The surface this binder covers is a mostly helical face of a RelE/StbE family mRNA interferase toxin, part of a type II toxin-antitoxin system from the Terrabacteria group. Aromatic and aliphatic side chains lie there among lysines, an arginine and a few acidic residues, with a strand and a loop completing the site. The binder is a nanobody of 122 residues. All structures and binding effects described here come from a prediction model, and none has been measured at the bench.

Target sequence: MYHVEYSKRAKKQIKKLDKSVQRLLFAWIDKNLEGCDNPRQHGKGLTANRANQWRYRIGNYRLICDIQDDKAVILALEFGHRSTIYVRGE

Starting nanobody: QWQLVESGGGLVQAGGSLRLSCTASGFTSPIKAFGWYRQTAGNEREWVAAIIGDWLELYADSVKGRFTISRDNAKNTVYLQMNSLKPEDTAVYYCAASSRAAAGEMEDEQYWGQGTPVTVSS

Co-folded model of the target and the binder:
Amino acid sequence: MYHVEYSKRAKKQIKKLDKSVQRLLFAWIDKNLEGCDNPRQHGKGLTANRANQWRYRIGNYRLICDIQDDKAVILALEFGHRSTIYVRGE
Amino acid sequence: QWQLVESGGGLVQAGGSLRLSCTASGFTSPIKAFGWYRQTAGNEREWVAAIIGDWLELYADSVKGRFTISRDNAKNTVYLQMNSLKPEDTAVYYCAASSRAAAGEMEDEQYWGQGTPVTVSS
């Protein structure tokens, strides 16, 4: 079973968002990622300079993660509005 | 079996400070969020503050700037530092814990302490 952890960068980004967006993110994570058996059931793998990173779509927001299978950890790297989160090679 | 043990309540004069503590033990899942609530006689329980993980602090408007929530992961303890106390802060304060991050501001799927009374005299 996997659990979610947050990088320093992701924490900083999340702190800047409105409470409603934070609640949307955490509700989605609680439903789809926390305690899951397959963290890749949702989202899409990234390529190019972001190889081995995974992207989730949460409404108009994007969550970029490093899925660490050996630790059963989904490490949140970045979170933000789709207009501020650029991902090449998606 | 799980426990939430609150401490730090008491009588204090207006303008004073108190620090509430709540220690969690016996939980089978990691605690993702802690919260503080308060209740006065004849009223519904009011959300005061929450900490999601150990890094996202949220406050009700009525206490923002006066109260600070914090957490010590090694002790599995949440704190509420209450400064510049007012008589209207008089209430029984309840600790809450949840294994779900989204529950930090919501009562669903939370575990509750027994409450610790705080009286702020003028």

Residues are numbered sequentially along each chain, without an antibody numbering scheme. The nanobody reaches the target with its three binding loops, CDR1, CDR2 and CDR3. Each candidate carries one or more swaps in the nanobody and is compared with the working design, the best one so far.

The first candidate changes A to G at position 101 in CDR3. The alanine rests against the target's F26, and its backbone hydrogen-bonds to the target's D30. Computed binding goes down, so alanine stays. The glycine variant cannot be placed reliably on the target, which leaves no contacts to read. Removing the methyl group may both cost packing and loosen the loop.

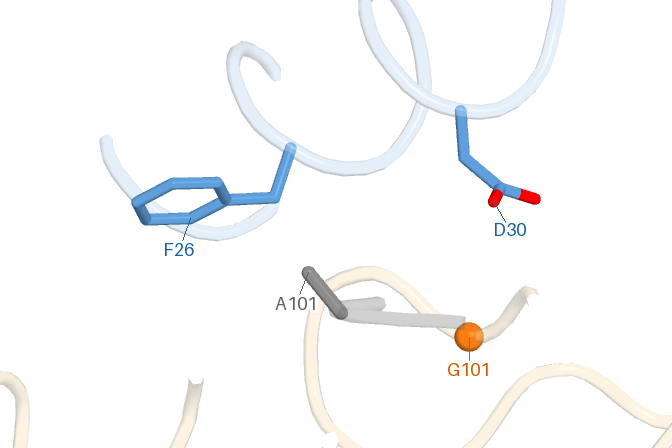
A to G at position 101 beside target F26 and D30, with the old side chain in gray, the new one in orange and target residues in blue. Throughout, dashed lines are the polar contacts of just the one model drawn; the discussion ignores those that don't recur across predictions.

Further along CDR3 comes G to F at position 104, where the glycine has no consistent contact with the target. This candidate is expected to be a stronger binder and becomes the working design. The new ring lies against the target's R23, while the binder's R100 loses its contact with the target's D30. Arginine offers a flat head and a hydrocarbon stem, both good partners for an aromatic ring, which probably explains the gain.

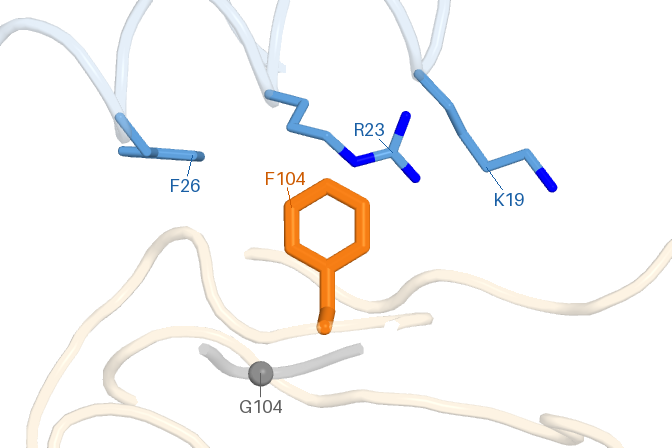
G to F at position 104, with target K19, R23 and F26.

The next candidate pairs K to L at position 32 in CDR1 with L to H at position 58 in CDR2. The lysine forms a salt bridge with the target's E34, and the leucine at 58 only grazes the target's K19 and Q22. The pair ranks better, and both swaps are carried forward. The binder's L32 now leans on E34, its H58 lies along K19 and hydrogen-bonds to Q22, and its F104 also reaches K19. Histidine may suit this spot because it can both pack and bond to a polar partner, but the share of each swap is unknown.

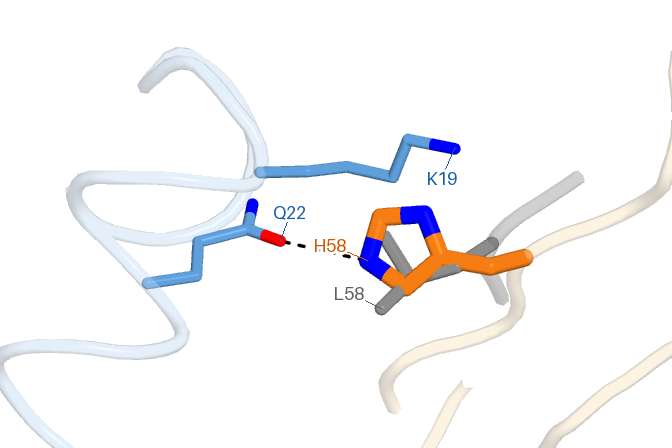
L to H at position 58, with target K19 and Q22.

Another candidate takes A to I at position 101, replacing the alanine that meets target F26 and bonds through its backbone to target D30. The result is expected to be a weaker binder and is set aside. Isoleucine keeps that hydrogen bond and touches the target's F26, I29 and D30, but the binder's F104 comes off target K19. The bulkier group may displace the loop. Taken with the glycine result, this suggests a space that suits a methyl group.

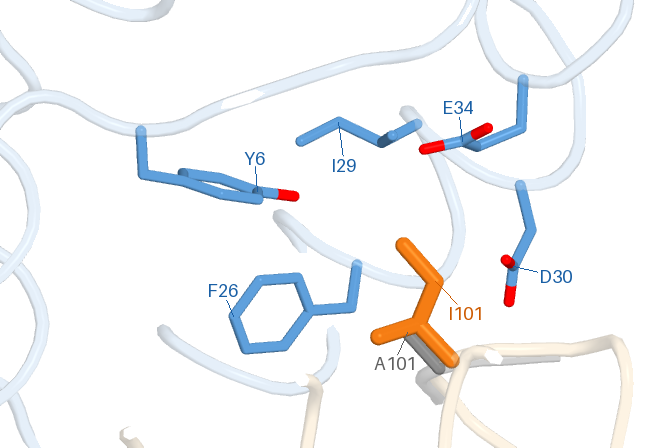
A to I at position 101, among target Y6, F26, I29, D30 and E34.

The swap of E to Y at position 109 replaces a CDR3 glutamate that has no lasting contact with the target. Computed binding goes up, and the tyrosine joins the working design. It makes no stable contact either, but its neighbours shift. The binder's F104 spreads onto target Q22 and F26, its R100 returns to target D30, and its E105 gives up a salt bridge with target K19. The benefit is probably indirect, perhaps through the shape of the loop.

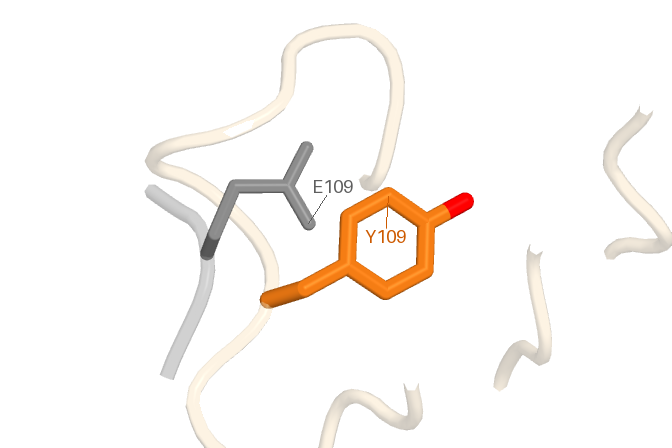
E to Y at position 109, with no target residue near enough to draw.

Next, W to E at position 55 in CDR2 comes with A to M at position 102 in CDR3. The tryptophan covers the target's Y6, K11, I14, K15 and F26, and the alanine sits against the target's F26 and A27, with a backbone hydrogen bond to its D30. This candidate ranks far worse, and neither swap is kept. No trustworthy arrangement of the complex emerges. A charge in place of the broad ring could be responsible, as could a long methionine in a tight space.

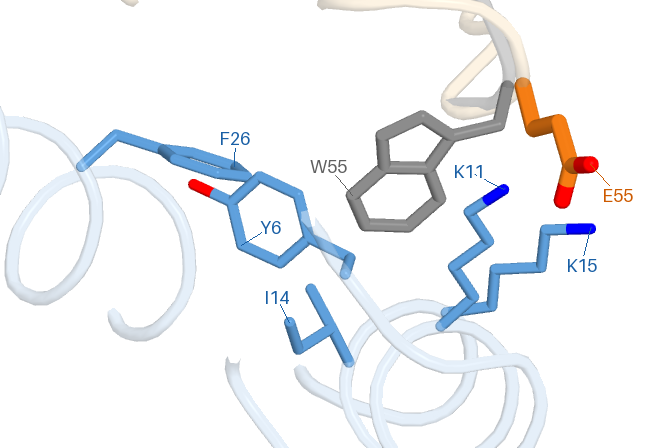
W to E at position 55, overlaid on the working design's pose, with target Y6, K11, I14, K15 and F26.

With R to L at position 100, the residue replaced is a CDR3 arginine lying against the target's D30. Computed binding is essentially unchanged, and the working design keeps arginine. Leucine touches D30 too, which suggests that the positive charge adds little here despite its acidic neighbour.

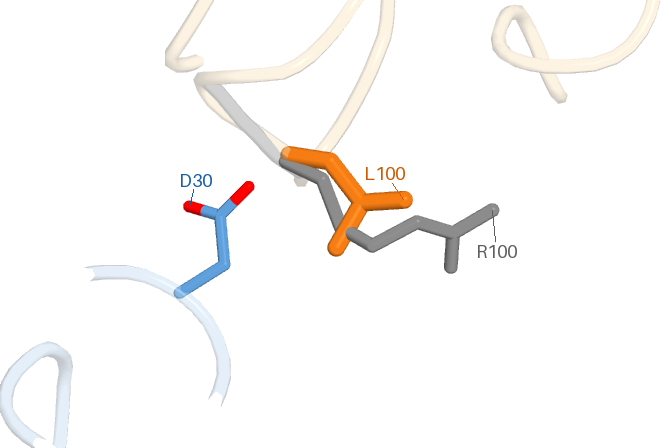
R to L at position 100, beside target D30.

In CDR2, a candidate combines D to N at position 54 with L to D at position 56. The aspartate at 54 just brushes the target's K11, whereas the leucine nestles against the target's K15, Q22 and F26. A much weaker binder is expected, and both swaps are dropped. The modelled placement is too uncertain to give contacts. A plausible cause is the cost of pressing a carboxylate against an aromatic ring, though the swap at 54 may contribute.

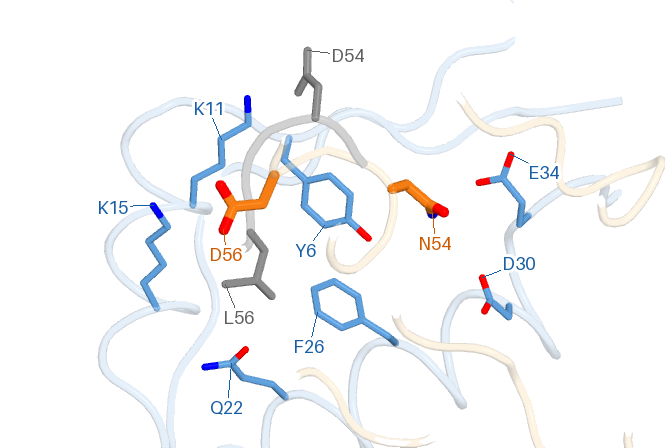
L to D at position 56 and D to N at position 54, with target Y6, K11, K15, Q22, F26, D30 and E34.

The following candidate has Q to K at position 110, where the CDR3 glutamine makes no regular contact with the target. It ranks about level, so glutamine remains. The lysine finds no steady partner on the target either, which is presumably why the extra charge matters so little.

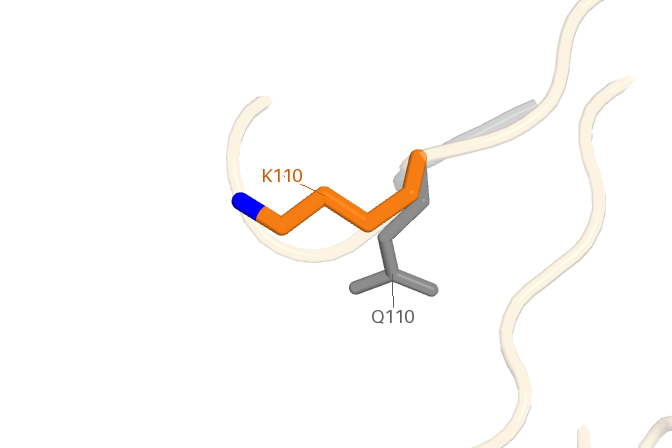
Q to K at position 110, with no target residue within drawing range.

Changing L to V at position 56 shortens the side chain that meets target K15, Q22 and F26. Computed binding goes down, and leucine is retained. Valine still touches F26 but no longer reaches K15 or Q22. Being hydrophobic is apparently not enough at this position, and leucine's length and shape seem to count as well.

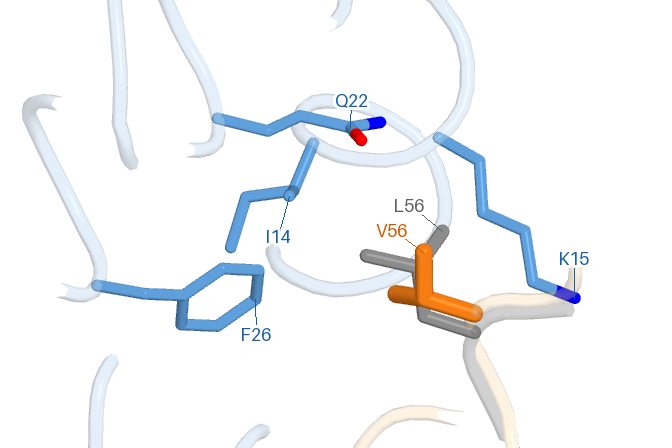
L to V at position 56, with target I14, K15, Q22 and F26.

Another CDR2 candidate joins I to P at position 52 with L to R at position 56. Both old residues press on the target's F26, and the leucine also on its K15 and Q22. The combination ranks far worse and is discarded. Proline makes no consistent target contact, and arginine keeps only F26. The binder's W55 gains a backbone hydrogen bond to target K15, but its H58 loses target K19 and Q22, and its D108 loses a salt bridge with target R23. Proline may distort the loop, and arginine may sit poorly near the target's lysines, but the two effects cannot be separated.

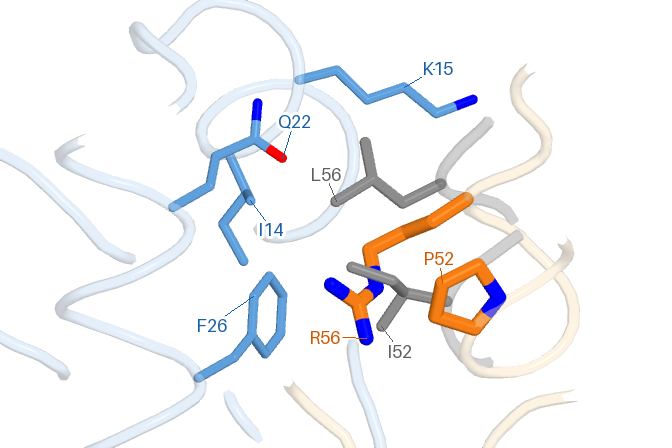
L to R at position 56 and I to P at position 52, with target I14, K15, Q22 and F26.

Then W to L at position 55 is tried together with A to D at position 101. The tryptophan spans target Y6, K11, I14, K15 and F26, while the alanine touches F26 and bonds through its backbone to target D30. Computed binding goes down sharply, leaving the working design as it is. The prediction settles on no dependable binding position. Leucine may be too small to replace the ring, the aspartate may be repelled by D30, or both.

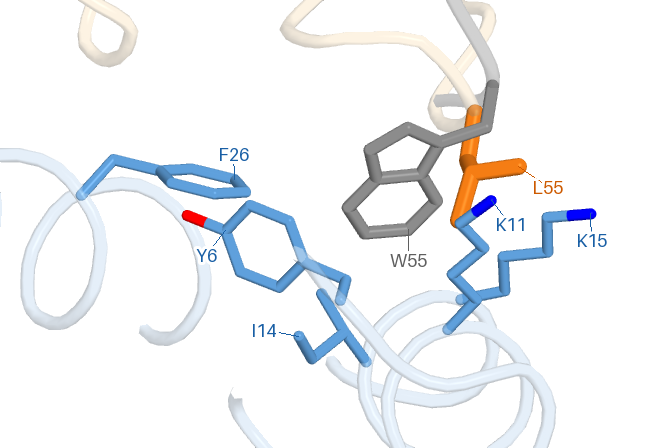
W to L at position 55, overlaid on the working design's pose, with target Y6, K11, I14, K15 and F26.

The swap of R to K at position 100 exchanges the arginine resting on target D30 for another basic residue. This candidate is expected to bind about as well and is not adopted. Lysine keeps the contact. Since arginine, leucine and lysine fare alike, the position appears tolerant.

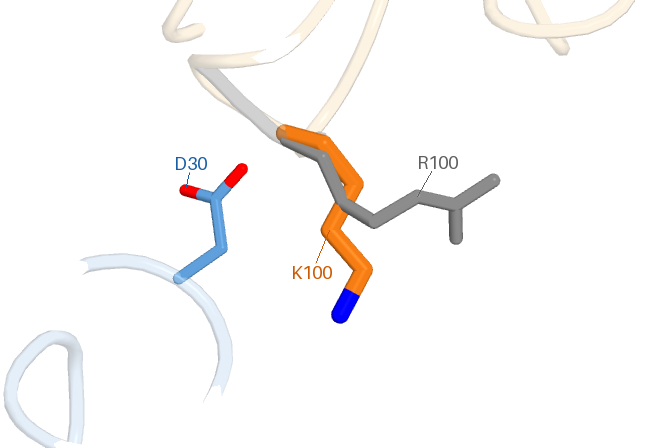
R to K at position 100, beside target D30.

In CDR3, E to G at position 105 removes a glutamate that forms a salt bridge with the target's R23. The ranking hardly moves, and glutamate stays. Glycine only skims R23. The bridge may be worth little because water competes for surface charges, or because the binder's D108 also pairs with that arginine.

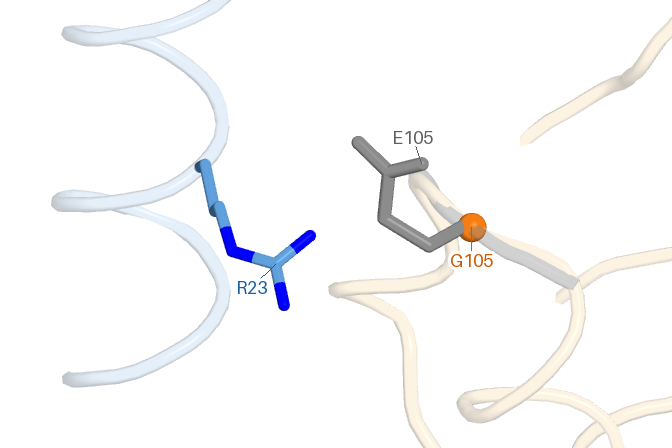
E to G at position 105, beside target R23.

Nearby, D to N at position 108 neutralises the aspartate that likewise bridges to target R23. Computed binding holds steady, and the working design keeps aspartate. Asparagine has no persistent target contact, so this bridge also seems dispensable, at least while the binder's E105 is present.

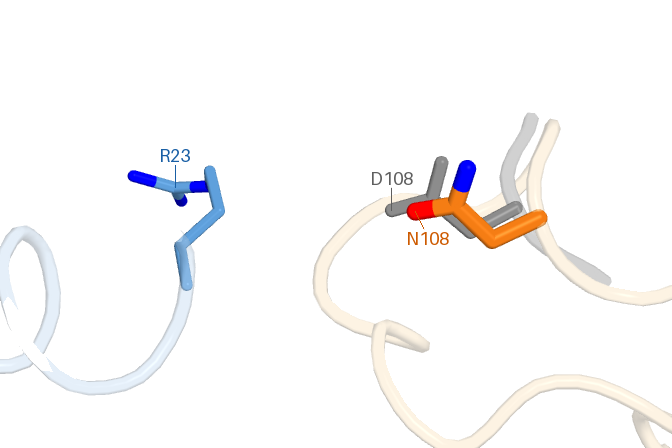
D to N at position 108, beside target R23.

In CDR1, L to D at position 32 replaces the leucine that leans on the target's E34. The candidate ranks worse, so leucine remains. The aspartate ends up close to the target's D30, and the binder's R100 loses its contact with that residue. Repulsion between the negative charges is the likely reason.

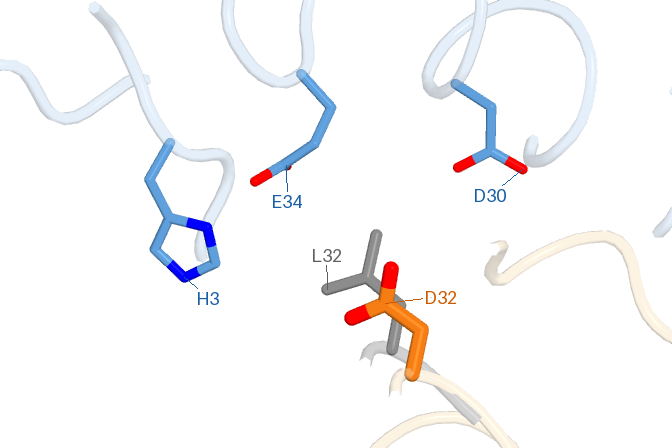
L to D at position 32, with target H3, D30 and E34.

The best design overall carries K to L at position 32, L to H at position 58, G to F at position 104 and E to Y at position 109. It is expected to be a far stronger binder than the start, and its interface is predicted with confidence.

Final nanobody: QWQLVESGGGLVQAGGSLRLSCTASGFTSPILAFGWYRQTAGNEREWVAAIIGDWLEHYADSVKGRFTISRDNAKNTVYLQMNSLKPEDTAVYYCAASSRAAAFEMEDYQYWGQGTPVTVSS

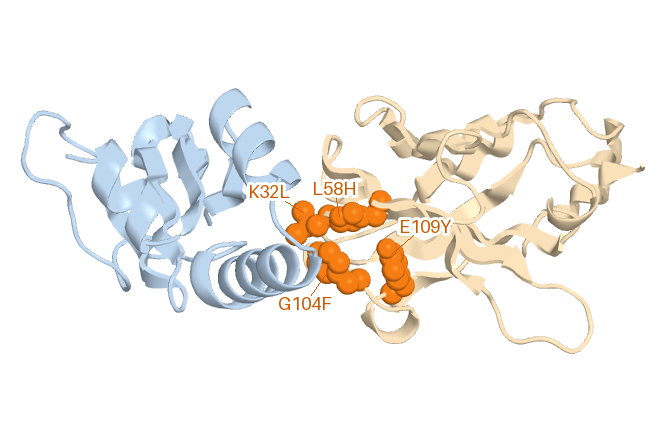
The whole final complex, with the target in pale blue, the binder in pale orange and the side chains that differ from the start as orange spheres.

Against this target, the predictions favor close hydrophobic packing around its F26. CDR2 supplies isoleucine at 52, a broad tryptophan at 55 and leucine at 56, and CDR3 supplies small alanines at 101 and 102, whose backbones bond to target D30. Single swaps support the choices at 56 and 101, while the evidence for 52, 55 and 102 comes from contacts and paired swaps. The predictions also favor an aromatic ring at 104 against target R23, tyrosine at 109 despite its lack of direct contact, and, as a pair, leucine at 32 with a hydrogen-bonding histidine at 58.

Binder positions 100, 105, 108 and 110 tolerate the swaps tried, one at a time, so individual charge pairs seem to matter less than fit. The changes to avoid, by these predictions, are shrinking or enlarging the alanine at 101, shortening the leucine at 56, placing an acid at 32 near target D30, and probably giving up the tryptophan at 55 or bringing charge or proline into the cluster around target F26.